The target is a BolA family protein from Neisseriaceae.

Target sequence: MNYVSDTIFSKLAMLSGIILYNAAVFLKQGIQMLTPEQVKSLIEGVAACEHVEVEGDGHHFFAVIVSSEFEGKARLARHRLIKDGLKAQLASNELHALSISVAATPAEWAAKQQ

Starting binder sequence: QIEVHIPDALFEIEDNGKTYLILADYYLIKEDGEDEWRIYGYDYVVEPESEEGEKVFEKYKNIMEEKIIELAKNL

A model of the two together, with the target as the first chain:
């Protein structure tokens, strides 16, 4: 991961009750647009997925991801598993933005379908 | 246009005597000919993960966005 920014803690620790610690900033270049189907394929290349749904407008995509590889991982670790696996596409701006709406195991997903 | 990704913005928020950590992922764009940065995508996790923590995110969402946009203005 490439850092292009200062540590921002001293710059942004300004409001009572809210402190922003370190935020690395990465400049992205490129104008490529993907379809939801292409983003789904990228996600399926990162992890074995039992189910993937992707919606989006070409710039920002929202994904529901169901994978047994999430077992035993907290939500943060599940998100990082996927986004680290896509870091090349995010860095090249081939994939502009991705929000993971759901990162669930098959058992968790089945319980929600009720 | 210029796009910026801030993948691991860490916020510490005290609310009602409790401390929450929010790890947020922001995607920003500045269009050609415009002075303003815009957040066009975000994602986050709250620790501890809880209904109260989700409400804290929503309560402070705009303030967190203001801080992120201010960071981008200093590029």
């Amino acid at each position: 991961m490439n850092y292009v920014s200062d540590t921002i803690f001293s710059k942004l620790a300004m409001l009572s009750g809210i402190i922003l610690y370190n935020a690395a900033v990465f400049l992205k270049q490129g104008i490529q647009m993907l379809t939801p189907e292409q983003v789904k394929s990228l996600i399926e290349g990162v992890a074995a997925c039992e189910h993937v749904e992707v919606e989006g407008d070409g710039h920002h995509f929202f994904a529901v991801i169901v994978s047994s590889e999430f077992e035993g991982k907290a939500r943060l670790a599940r998100h990082r598993l996927i986004k680290d696996g896509l870091k090349a596409q995010l860095a090249s701006n081939e994939l502009h933005a991705l929000s993971i709406s759901v990162a669930a195991t098959p058992a968790e997903w089945a319980a929600k379908q009720q | 246009q210029i796009e910026v990704h801030i993948p691991d913005a860490l916020f510490e928020i005290e609310d009602n005597g409790k401390t929450y950590l929010i790890l947020a992922d922001y995607y920003l764009i500045k269009e050609d000919g415009e002075d303003e940065w815009r957040i066009y995508g975000y994602d986050y996790v709250v620790e501890p993960e809880s209904e109260e923590g989700e409400k804290v995110f929503e309560k402070y969402k705009n303030i967190m966005e203001e801080k992120i946009i201010e960071l981008a203005k200093n590029l």

Nothing here has been measured: every structure and every effect on binding is a computed prediction.

## Step 1: I6T/L10D/E12A

Q: In the starting binder, our first reference, Ile6 rests on the target's Ala23 and Val25. Binder Leu10 and Glu12 pair backbones with target Tyr21 and Ile19 respectively, and both lean on Tyr21, which Glu12 also hydrogen-bonds. Would I6T/L10D/E12A be a gain or a loss?

A: A predicted loss, with no reliable placement on the target. Removing nonpolar surface along the binder's first strand may be costly, but the changes cannot be separated here.

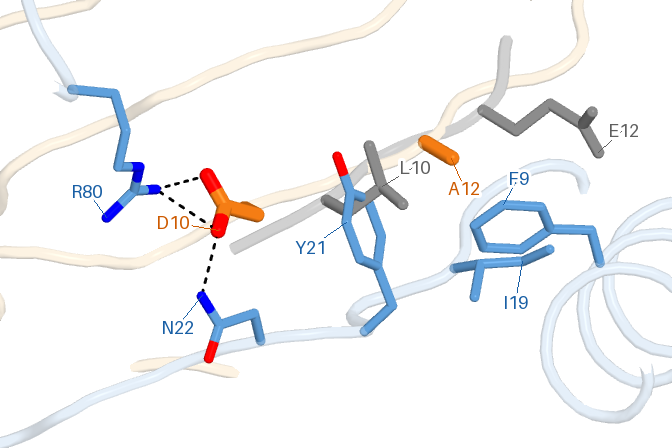
L10D and E12A near target Ile19, Tyr21, Asn22 and Arg80, with old side chains gray, new ones orange and target residues blue. Here and below, any dashes link polar atoms that lie close in one sampled model; the text goes by what most predictions agree on, which may be fewer bonds.

## Step 2: E12D/D43N/V45I

Q: Binder Glu12 hydrogen-bonds to target Tyr21. On the binder's third strand, Asp43 bonds to target His79 and Ile100 and forms a salt bridge with Lys83, while Val45 sits against target Arg75, Leu76 and His79. Is E12D/D43N/V45I stronger or weaker than the reference?

A: Much weaker in the prediction, and its position is uncertain. The changes look conservative, yet asparagine cannot make a salt bridge and isoleucine may crowd the target's helix.

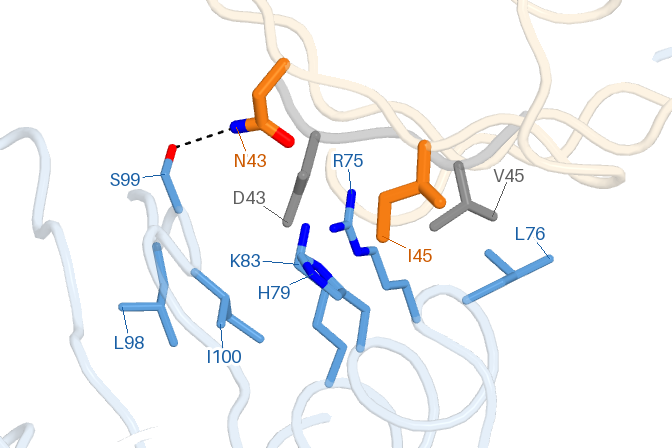
D43N and V45I near target Arg75, Leu76, His79 and Lys83.

## Step 3: I6T/K67M

Q: Binder Ile6 covers target Ala23 and Val25, and Lys67, on the binder's helix, lies against target Leu15. Does I6T/K67M reduce binding?

A: Yes, it is predicted to, and no dependable complex emerges. I6T has now appeared in two losses, suggesting that a hydroxyl suits this nonpolar patch poorly, though it is never tested alone.

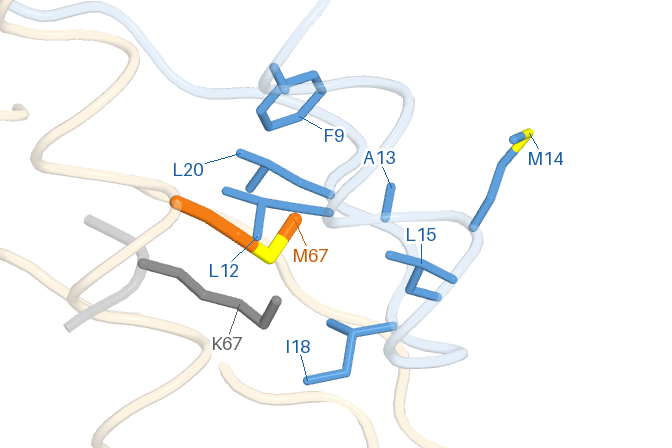
K67M near target Leu15, Ile18 and Leu20.

## Step 4: P7V/Y27N/K67M

Q: Binder Pro7 meets target Phe26, and binder Lys67 meets target Leu15. Tyr27, on the binder's second strand, lies across target His96 and Ala97 and hydrogen-bonds to Leu98's backbone. Would you keep P7V/Y27N/K67M or drop it?

A: Drop it; predicted binding suffers badly and the pose is unresolved. Asparagine probably cannot cover what the tyrosine ring does, and replacing proline may alter the strand's shape.

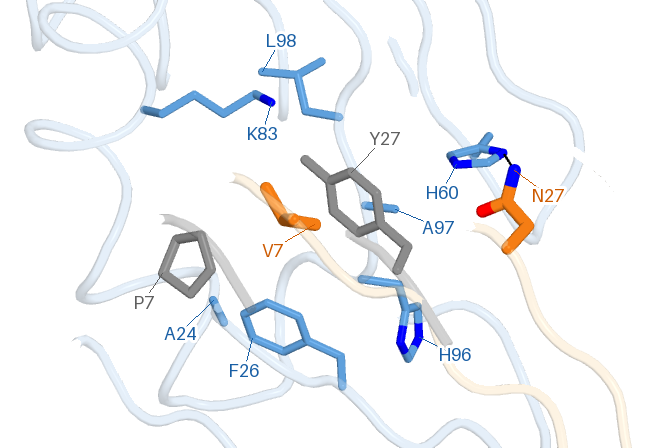
P7V and Y27N near target Phe26, His96, Ala97 and Leu98.

## Step 5: H5A/L10D/Y27N

Q: Binder His5 pairs backbones with target Phe26 and touches Lys28. Binder Leu10 lies on target Tyr21, and binder Tyr27 on target His96 and Ala97. What happens if we go with H5A/L10D/Y27N?

A: Modelled binding gets weaker, without a trustworthy pose. Y27N is shared with the previous loss, making it a suspect, though the other changes could contribute.

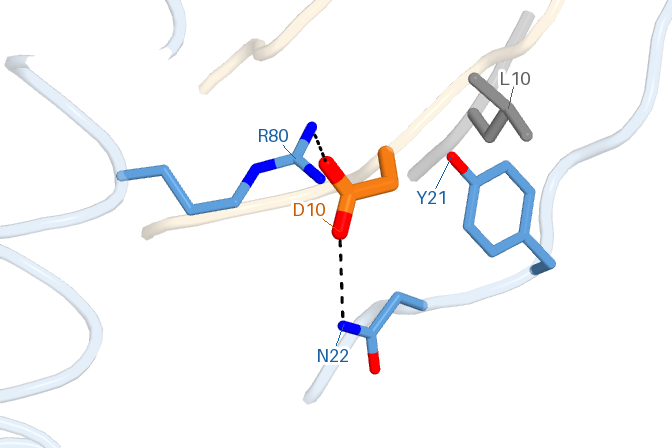
L10D near target Tyr21, Asn22 and Arg80.

## Step 6: E3Y/Y44S

Q: Binder Glu3 pairs backbones with target Lys28 and hydrogen-bonds to Asn93 and His96. Binder Tyr44 bonds to target Arg75 through its backbone. Is E3Y/Y44S a stronger binder than the reference?

A: No, it is predicted to be weaker, and its placement is doubtful. A bulky ring may disrupt Glu3's polar contacts. Serine could keep the backbone bond at 44, but might support the binder's fold less well.

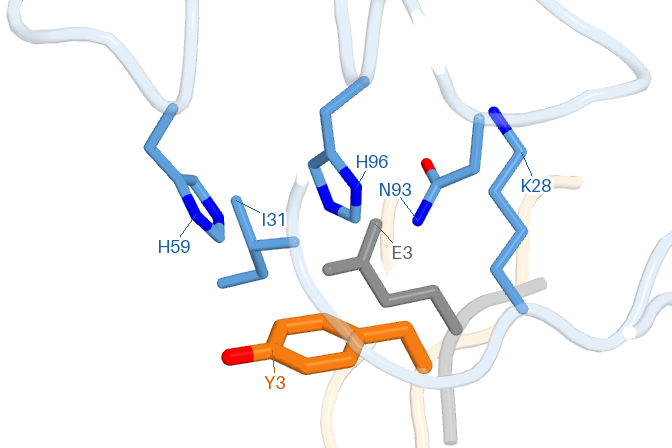
E3Y near target Lys28, Asn93 and His96.

## Step 7: F11E/E47K

Q: Binder Phe11 presses on target Leu20, while binder Glu47 only grazes target Leu76. Would F11E/E47K be a gain or a loss?

A: A large predicted loss, with no convincing pose. Putting a charge where an aromatic ring meets a leucine is the likelier cause, although the charge reversal at 47 may also matter.

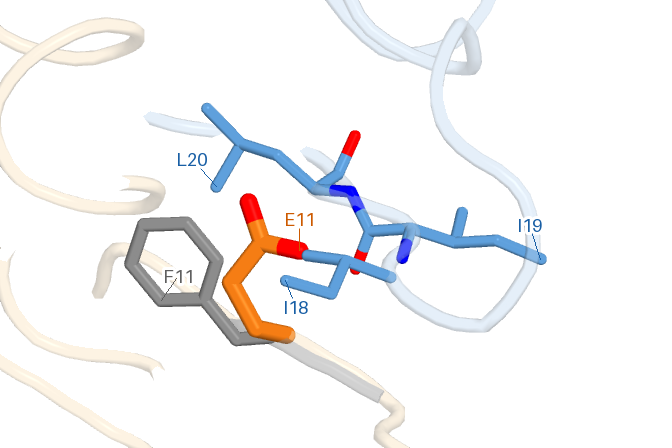
F11E near target Ile18, Ile19 and Leu20, with the variant laid onto the earlier design's pose.

## Step 8: L10D/E12A/L75Q

Q: Binder Leu10 and Glu12 both lie against target Tyr21, and the binder's last residue, Leu75, touches target Val25. Is L10D/E12A/L75Q stronger or weaker than the reference?

A: Stronger in the prediction, so it becomes the reference. The pose shifts: binder Asp10 extends the backbone pairing to target Asn22, hydrogen-bonds to it and forms a salt bridge with Arg80. Binder Ala12 keeps its pairing with target Ile19 and its contact with Tyr21, and binder Gln75 still touches target Val25. Binder Pro7 reaches target Lys83 and Leu90, while binder Ile2, Tyr27 and Tyr40 give up some packing.

The new polar contacts plausibly help. Yet L10D/E12A also appears in step 1, with I6T in place of L75Q, so any benefit depends on the accompanying changes.

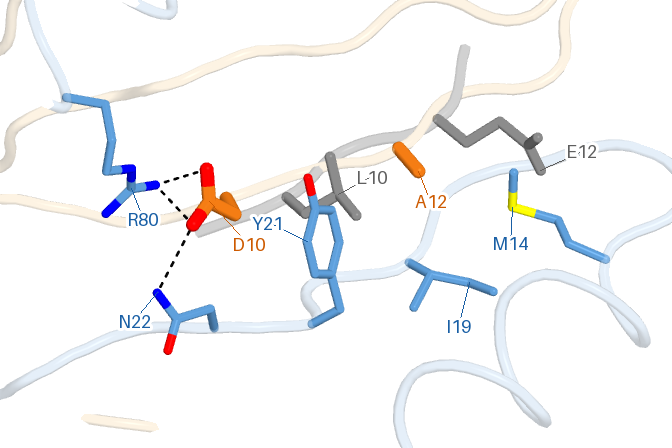
L10D and E12A near target Ile19, Tyr21, Asn22 and Arg80.

## Step 9: V4T/E31K/K67M

Q: In the new reference, binder Val4 sits on target Val25 and Leu27, and binder Lys67 on target Ile18 and Leu20. Binder Glu31, in a loop, has no lasting target contact. Does V4T/E31K/K67M reduce binding?

A: Yes, sharply in the prediction, leaving no reliable pose. Threonine may be too polar for its neighbours, and K67M again accompanies a loss.

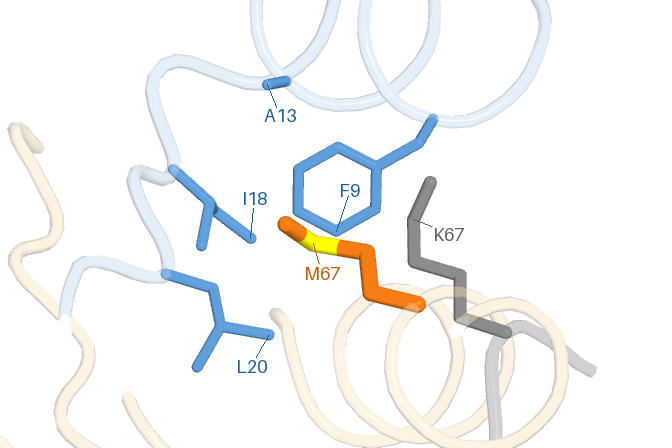
K67M near target Phe9, Ile18 and Leu20.

## Step 10: I2Q/V4I/E47K

Q: Binder Ile2 brushes target Leu27 and Gln29, binder Val4 covers target Val25 and Leu27, and binder Glu47 now rests on target Leu76. Would you keep I2Q/V4I/E47K or drop it?

A: Drop it; expected binding falls steeply and the placement is uncertain. Position 4 may need valine's size as well as its nonpolar character. Alternatively, Lys47, also present in step 7, may be unwelcome near the target's arginine-rich helix.

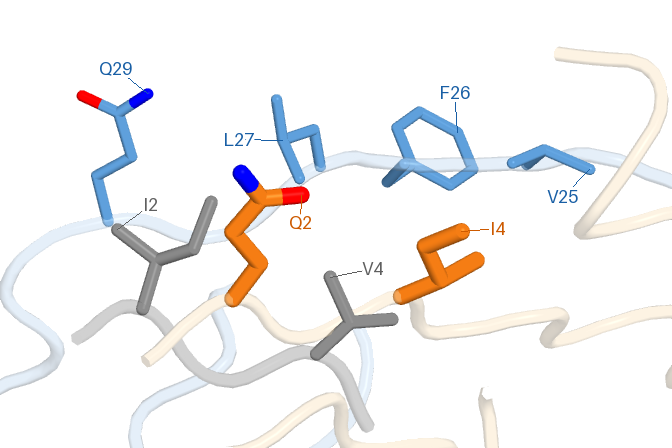
V4I and I2Q near target Val25, Phe26, Leu27 and Gln29.

## Step 11: H5A/D8M

Q: Binder His5 pairs with target Phe26, touches Lys28 and hydrogen-bonds to His96's backbone. Binder Asp8 bonds to target Ala24's backbone and forms salt bridges with Arg80 and Lys87. What happens if we go with H5A/D8M?

A: Predicted binding improves greatly, and this becomes the reference. Binder Ala5 retains the pairing and the Lys28 contact, while binder Met8 trades the salt bridges for packing on target Lys83 and Asp84. Binder Glu3 gains a hydrogen bond to target His59, and binder Tyr27 and Tyr40 regain their packing on target His96 and His59 respectively. Binder Pro7 loses its bond to target Lys83.

Exposed salt bridges can be worth less than good packing, and alanine may let the neighbours settle closer. Neither change is isolated, and H5A was also part of the loss in step 5.

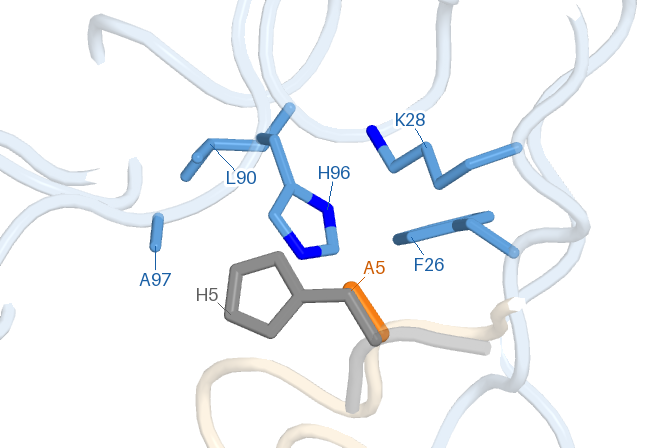
H5A near target Phe26, Lys28 and His96.

## Step 12: L21F/L71Q

Q: Binder Leu21 skims target Tyr21 and Leu76, and Leu71, on the binder's helix, rests on target Val25. Is L21F/L71Q a stronger binder than the reference?

A: No, it is modelled as far weaker. Binder Phe21 still makes only slight contact. Binder Gln71 leaves target Val25 to touch Ala23 and bond to its backbone, and binder Glu3 loses its bond to target His96. The new hydrogen bond may not repay the lost nonpolar contact.

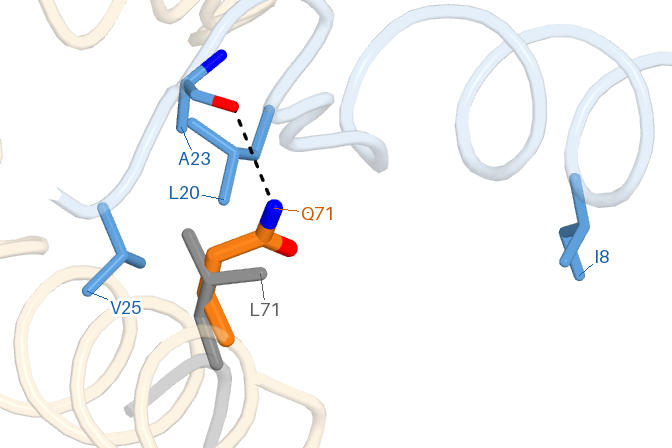
L71Q near target Leu20, Ala23 and Val25.

## Step 13: I13V/K67M

Q: Binder Ile13 touches target Ile18, and binder Lys67 lies along target Ile18 and Leu20. Would I13V/K67M be a gain or a loss?

A: A large predicted loss. Binder Val13 still meets target Ile18, and binder Met67 even adds target Phe9 and Leu12, though the bond from binder Glu3 to target His96 disappears. These contacts do not readily explain the drop: touching more of the target guarantees nothing.

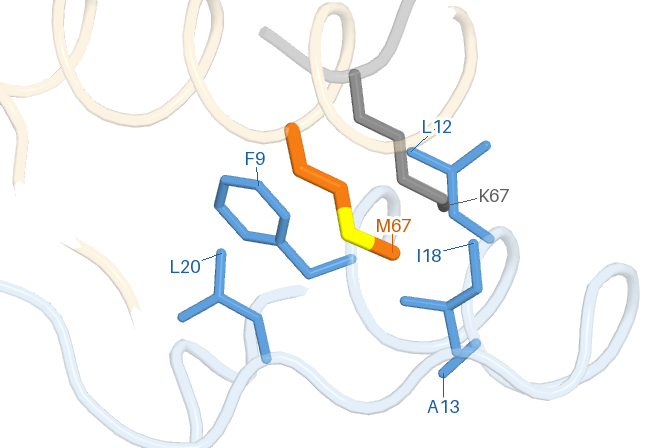
K67M near target Phe9, Leu12, Ile18 and Leu20.

## Step 14: A5W/A9T/L23S

Q: Binder Ala5 pairs with target Phe26 beside Lys28, and binder Ala9 lightly touches target Leu20, Asn22 and Ala23. Binder Leu23 nestles against target Leu76, His79 and Arg80. Is A5W/A9T/L23S stronger or weaker than the reference?

A: Far weaker by prediction, with no credible pose. Tryptophan may be too large for position 5, and serine too small and polar to replace Leu23.

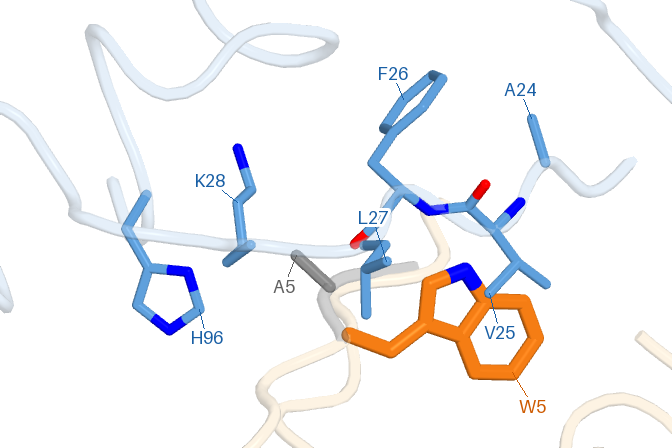
A5W near target Phe26, Lys28 and His96, with the variant laid onto the earlier design's pose.

## Step 15: M8D/L21M/I68R

Q: Binder Met8 lies on target Lys83 and Asp84. Binder Leu21 grazes target Tyr21 and Leu76, and binder Ile68 grazes target Leu20. Does M8D/L21M/I68R reduce binding?

A: Yes, predicted binding drops heavily and the pose is unresolved. This fits a preference for methionine at 8, but arginine at 68 could also disturb nonpolar packing.

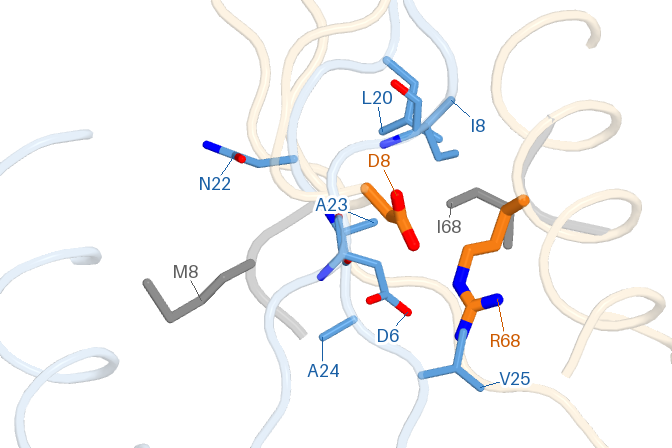
M8D and I68R near target Leu20, Asn22, Ala23 and Ala24, with the variant laid onto the earlier design's pose.

## Step 16: A12V/I22L

Q: Binder Ala12 pairs with target Ile19 and touches Tyr21, while binder Ile22 has only a glancing contact with target Leu76. Would you keep A12V/I22L or drop it?

A: Drop it; predicted binding suffers. Binder Val12 keeps alanine's contacts and adds target Met14, and binder Leu22 remains marginal. The contacts offer no clear explanation.

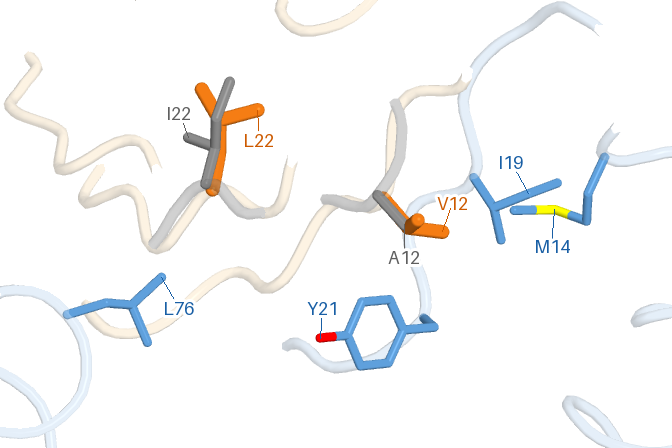
A12V and I22L near target Met14, Ile19, Tyr21 and Leu76.

## Step 17: A9G/L23S

Q: Binder Ala9 brushes target Leu20, Asn22 and Ala23, and binder Leu23 fits against target Leu76, His79 and Arg80. What happens if we go with A9G/L23S?

A: Modelled binding gets much weaker, and the binder adopts a different pose. Its Gly9 has no steady contact, and its Ser23 touches only target Leu76. Together with step 14, this suggests Leu23 helps seat the binder, though glycine may also loosen the first strand.

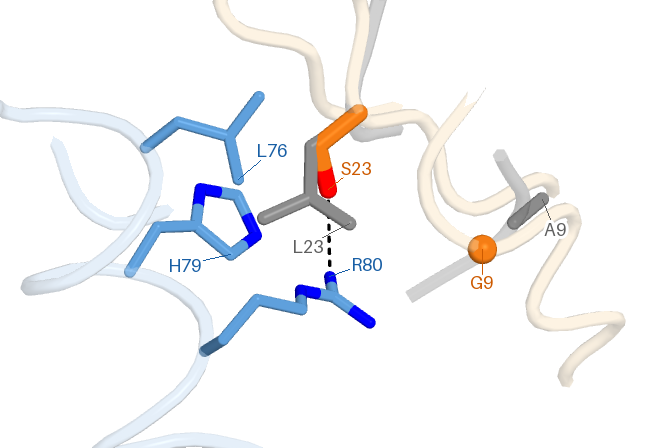
L23S and A9G with target Leu76, His79 and Arg80, the old binder laid onto the new pose.

## Step 18: L21Y/Y40T/K67I

Q: Binder Leu21 skims target Tyr21 and Leu76, binder Tyr40 rests on target His59 and hydrogen-bonds to His96, and binder Lys67 covers target Ile18 and Leu20. Is L21Y/Y40T/K67I a stronger binder than the reference?

A: No, it is predicted to be weaker. The binder's new Tyr21 meets the target's Tyr21, and binder Ile67 keeps lysine's partners. However, binder Thr40 loses steady contact, and binder Glu3 no longer bonds to target His96. Losing the hold on these histidines is a plausible cause.

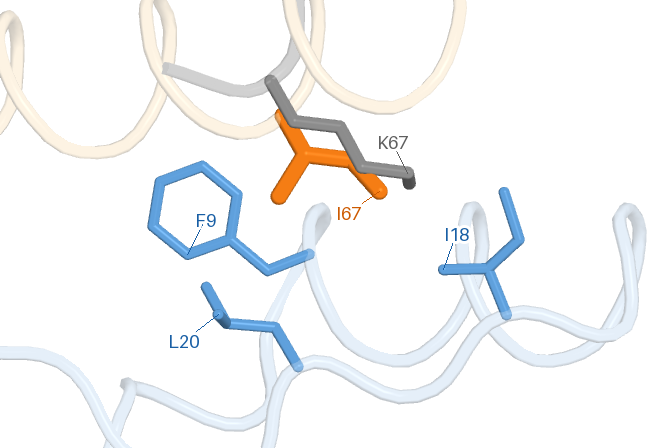
K67I near target Phe9, Ile18 and Leu20.

## Step 19: Y27M/D43I

Q: Binder Tyr27 lies on target His96 and Ala97, and binder Asp43 now hydrogen-bonds to target Ser99. Would Y27M/D43I be a gain or a loss?

A: A large predicted loss, with no dependable placement. Methionine lacks tyrosine's flat ring and isoleucine's side chain cannot hydrogen-bond, so either could be responsible.

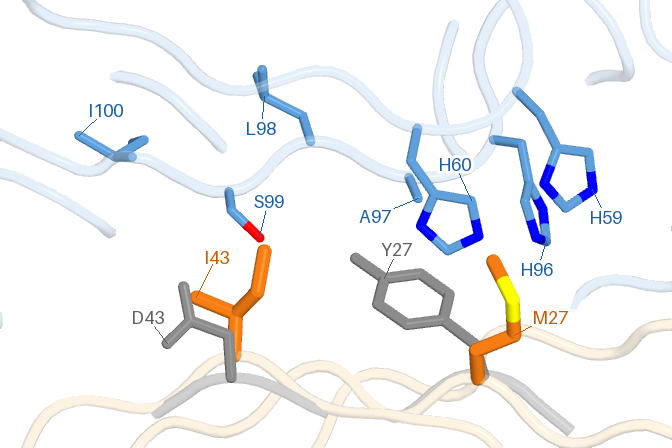
Y27M and D43I near target His96, Ala97 and Ser99, with the variant laid onto the earlier design's pose.

## What the target wants

The best design is the reference from step 11, carrying H5A/D8M/L10D/E12A/L75Q. It has a confidently modelled interface and is predicted to bind far better than the start.

Final binder sequence: QIEVAIPMADFAIEDNGKTYLILADYYLIKEDGEDEWRIYGYDYVVEPESEEGEKVFEKYKNIMEEKIIELAKNQ

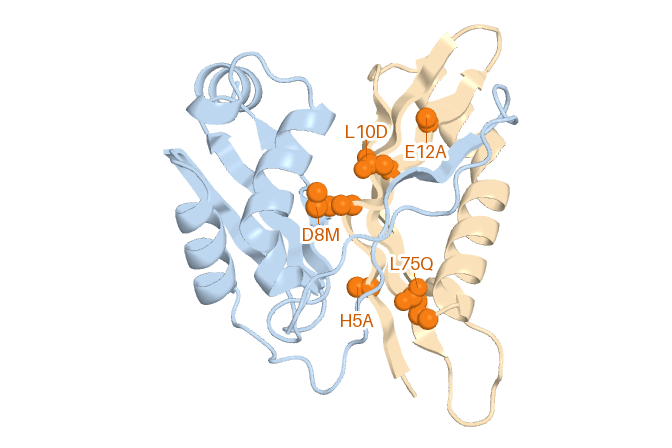
The final complex, target pale blue and binder pale orange, with side chains that differ from the start as orange spheres.

Because changes always come in groups, preferences at single positions are inferences. The predictions favor a first strand that pairs its backbone with the target between Gly17 and Lys28. Along that strand, they favor nonpolar binder Val4, Ile6, Pro7, Phe11 and Ile13 against target Ile18, Leu20 and Val25 to Leu27. They also favor small alanines at binder positions 5 and 12, methionine at 8 against target Lys83 and Asp84, and aspartate at 10 for target Asn22 and Arg80.

On the target's helix, the favored design places nonpolar binder Leu23 and Val45 against Leu76 and His79, with acidic binder Asp25 and Glu49 meeting target Lys83 and Arg75. Binder Glu3 and the aromatic Tyr27 and Tyr40 hold the region around target His59 and His96, and binder Asp43 bonds to target Ser99. From the binder's helix, Lys67 covers target Ile18 and Leu20, and Leu71 covers target Val25.

The predictions argue against polar replacements at binder positions 4, 6, 11, 23 and 71, bulk at 5 and a positive charge at 47. They also discourage giving up the tyrosines at 27 and 40, Asp43 or Lys67, even when the replacement touches more of the target.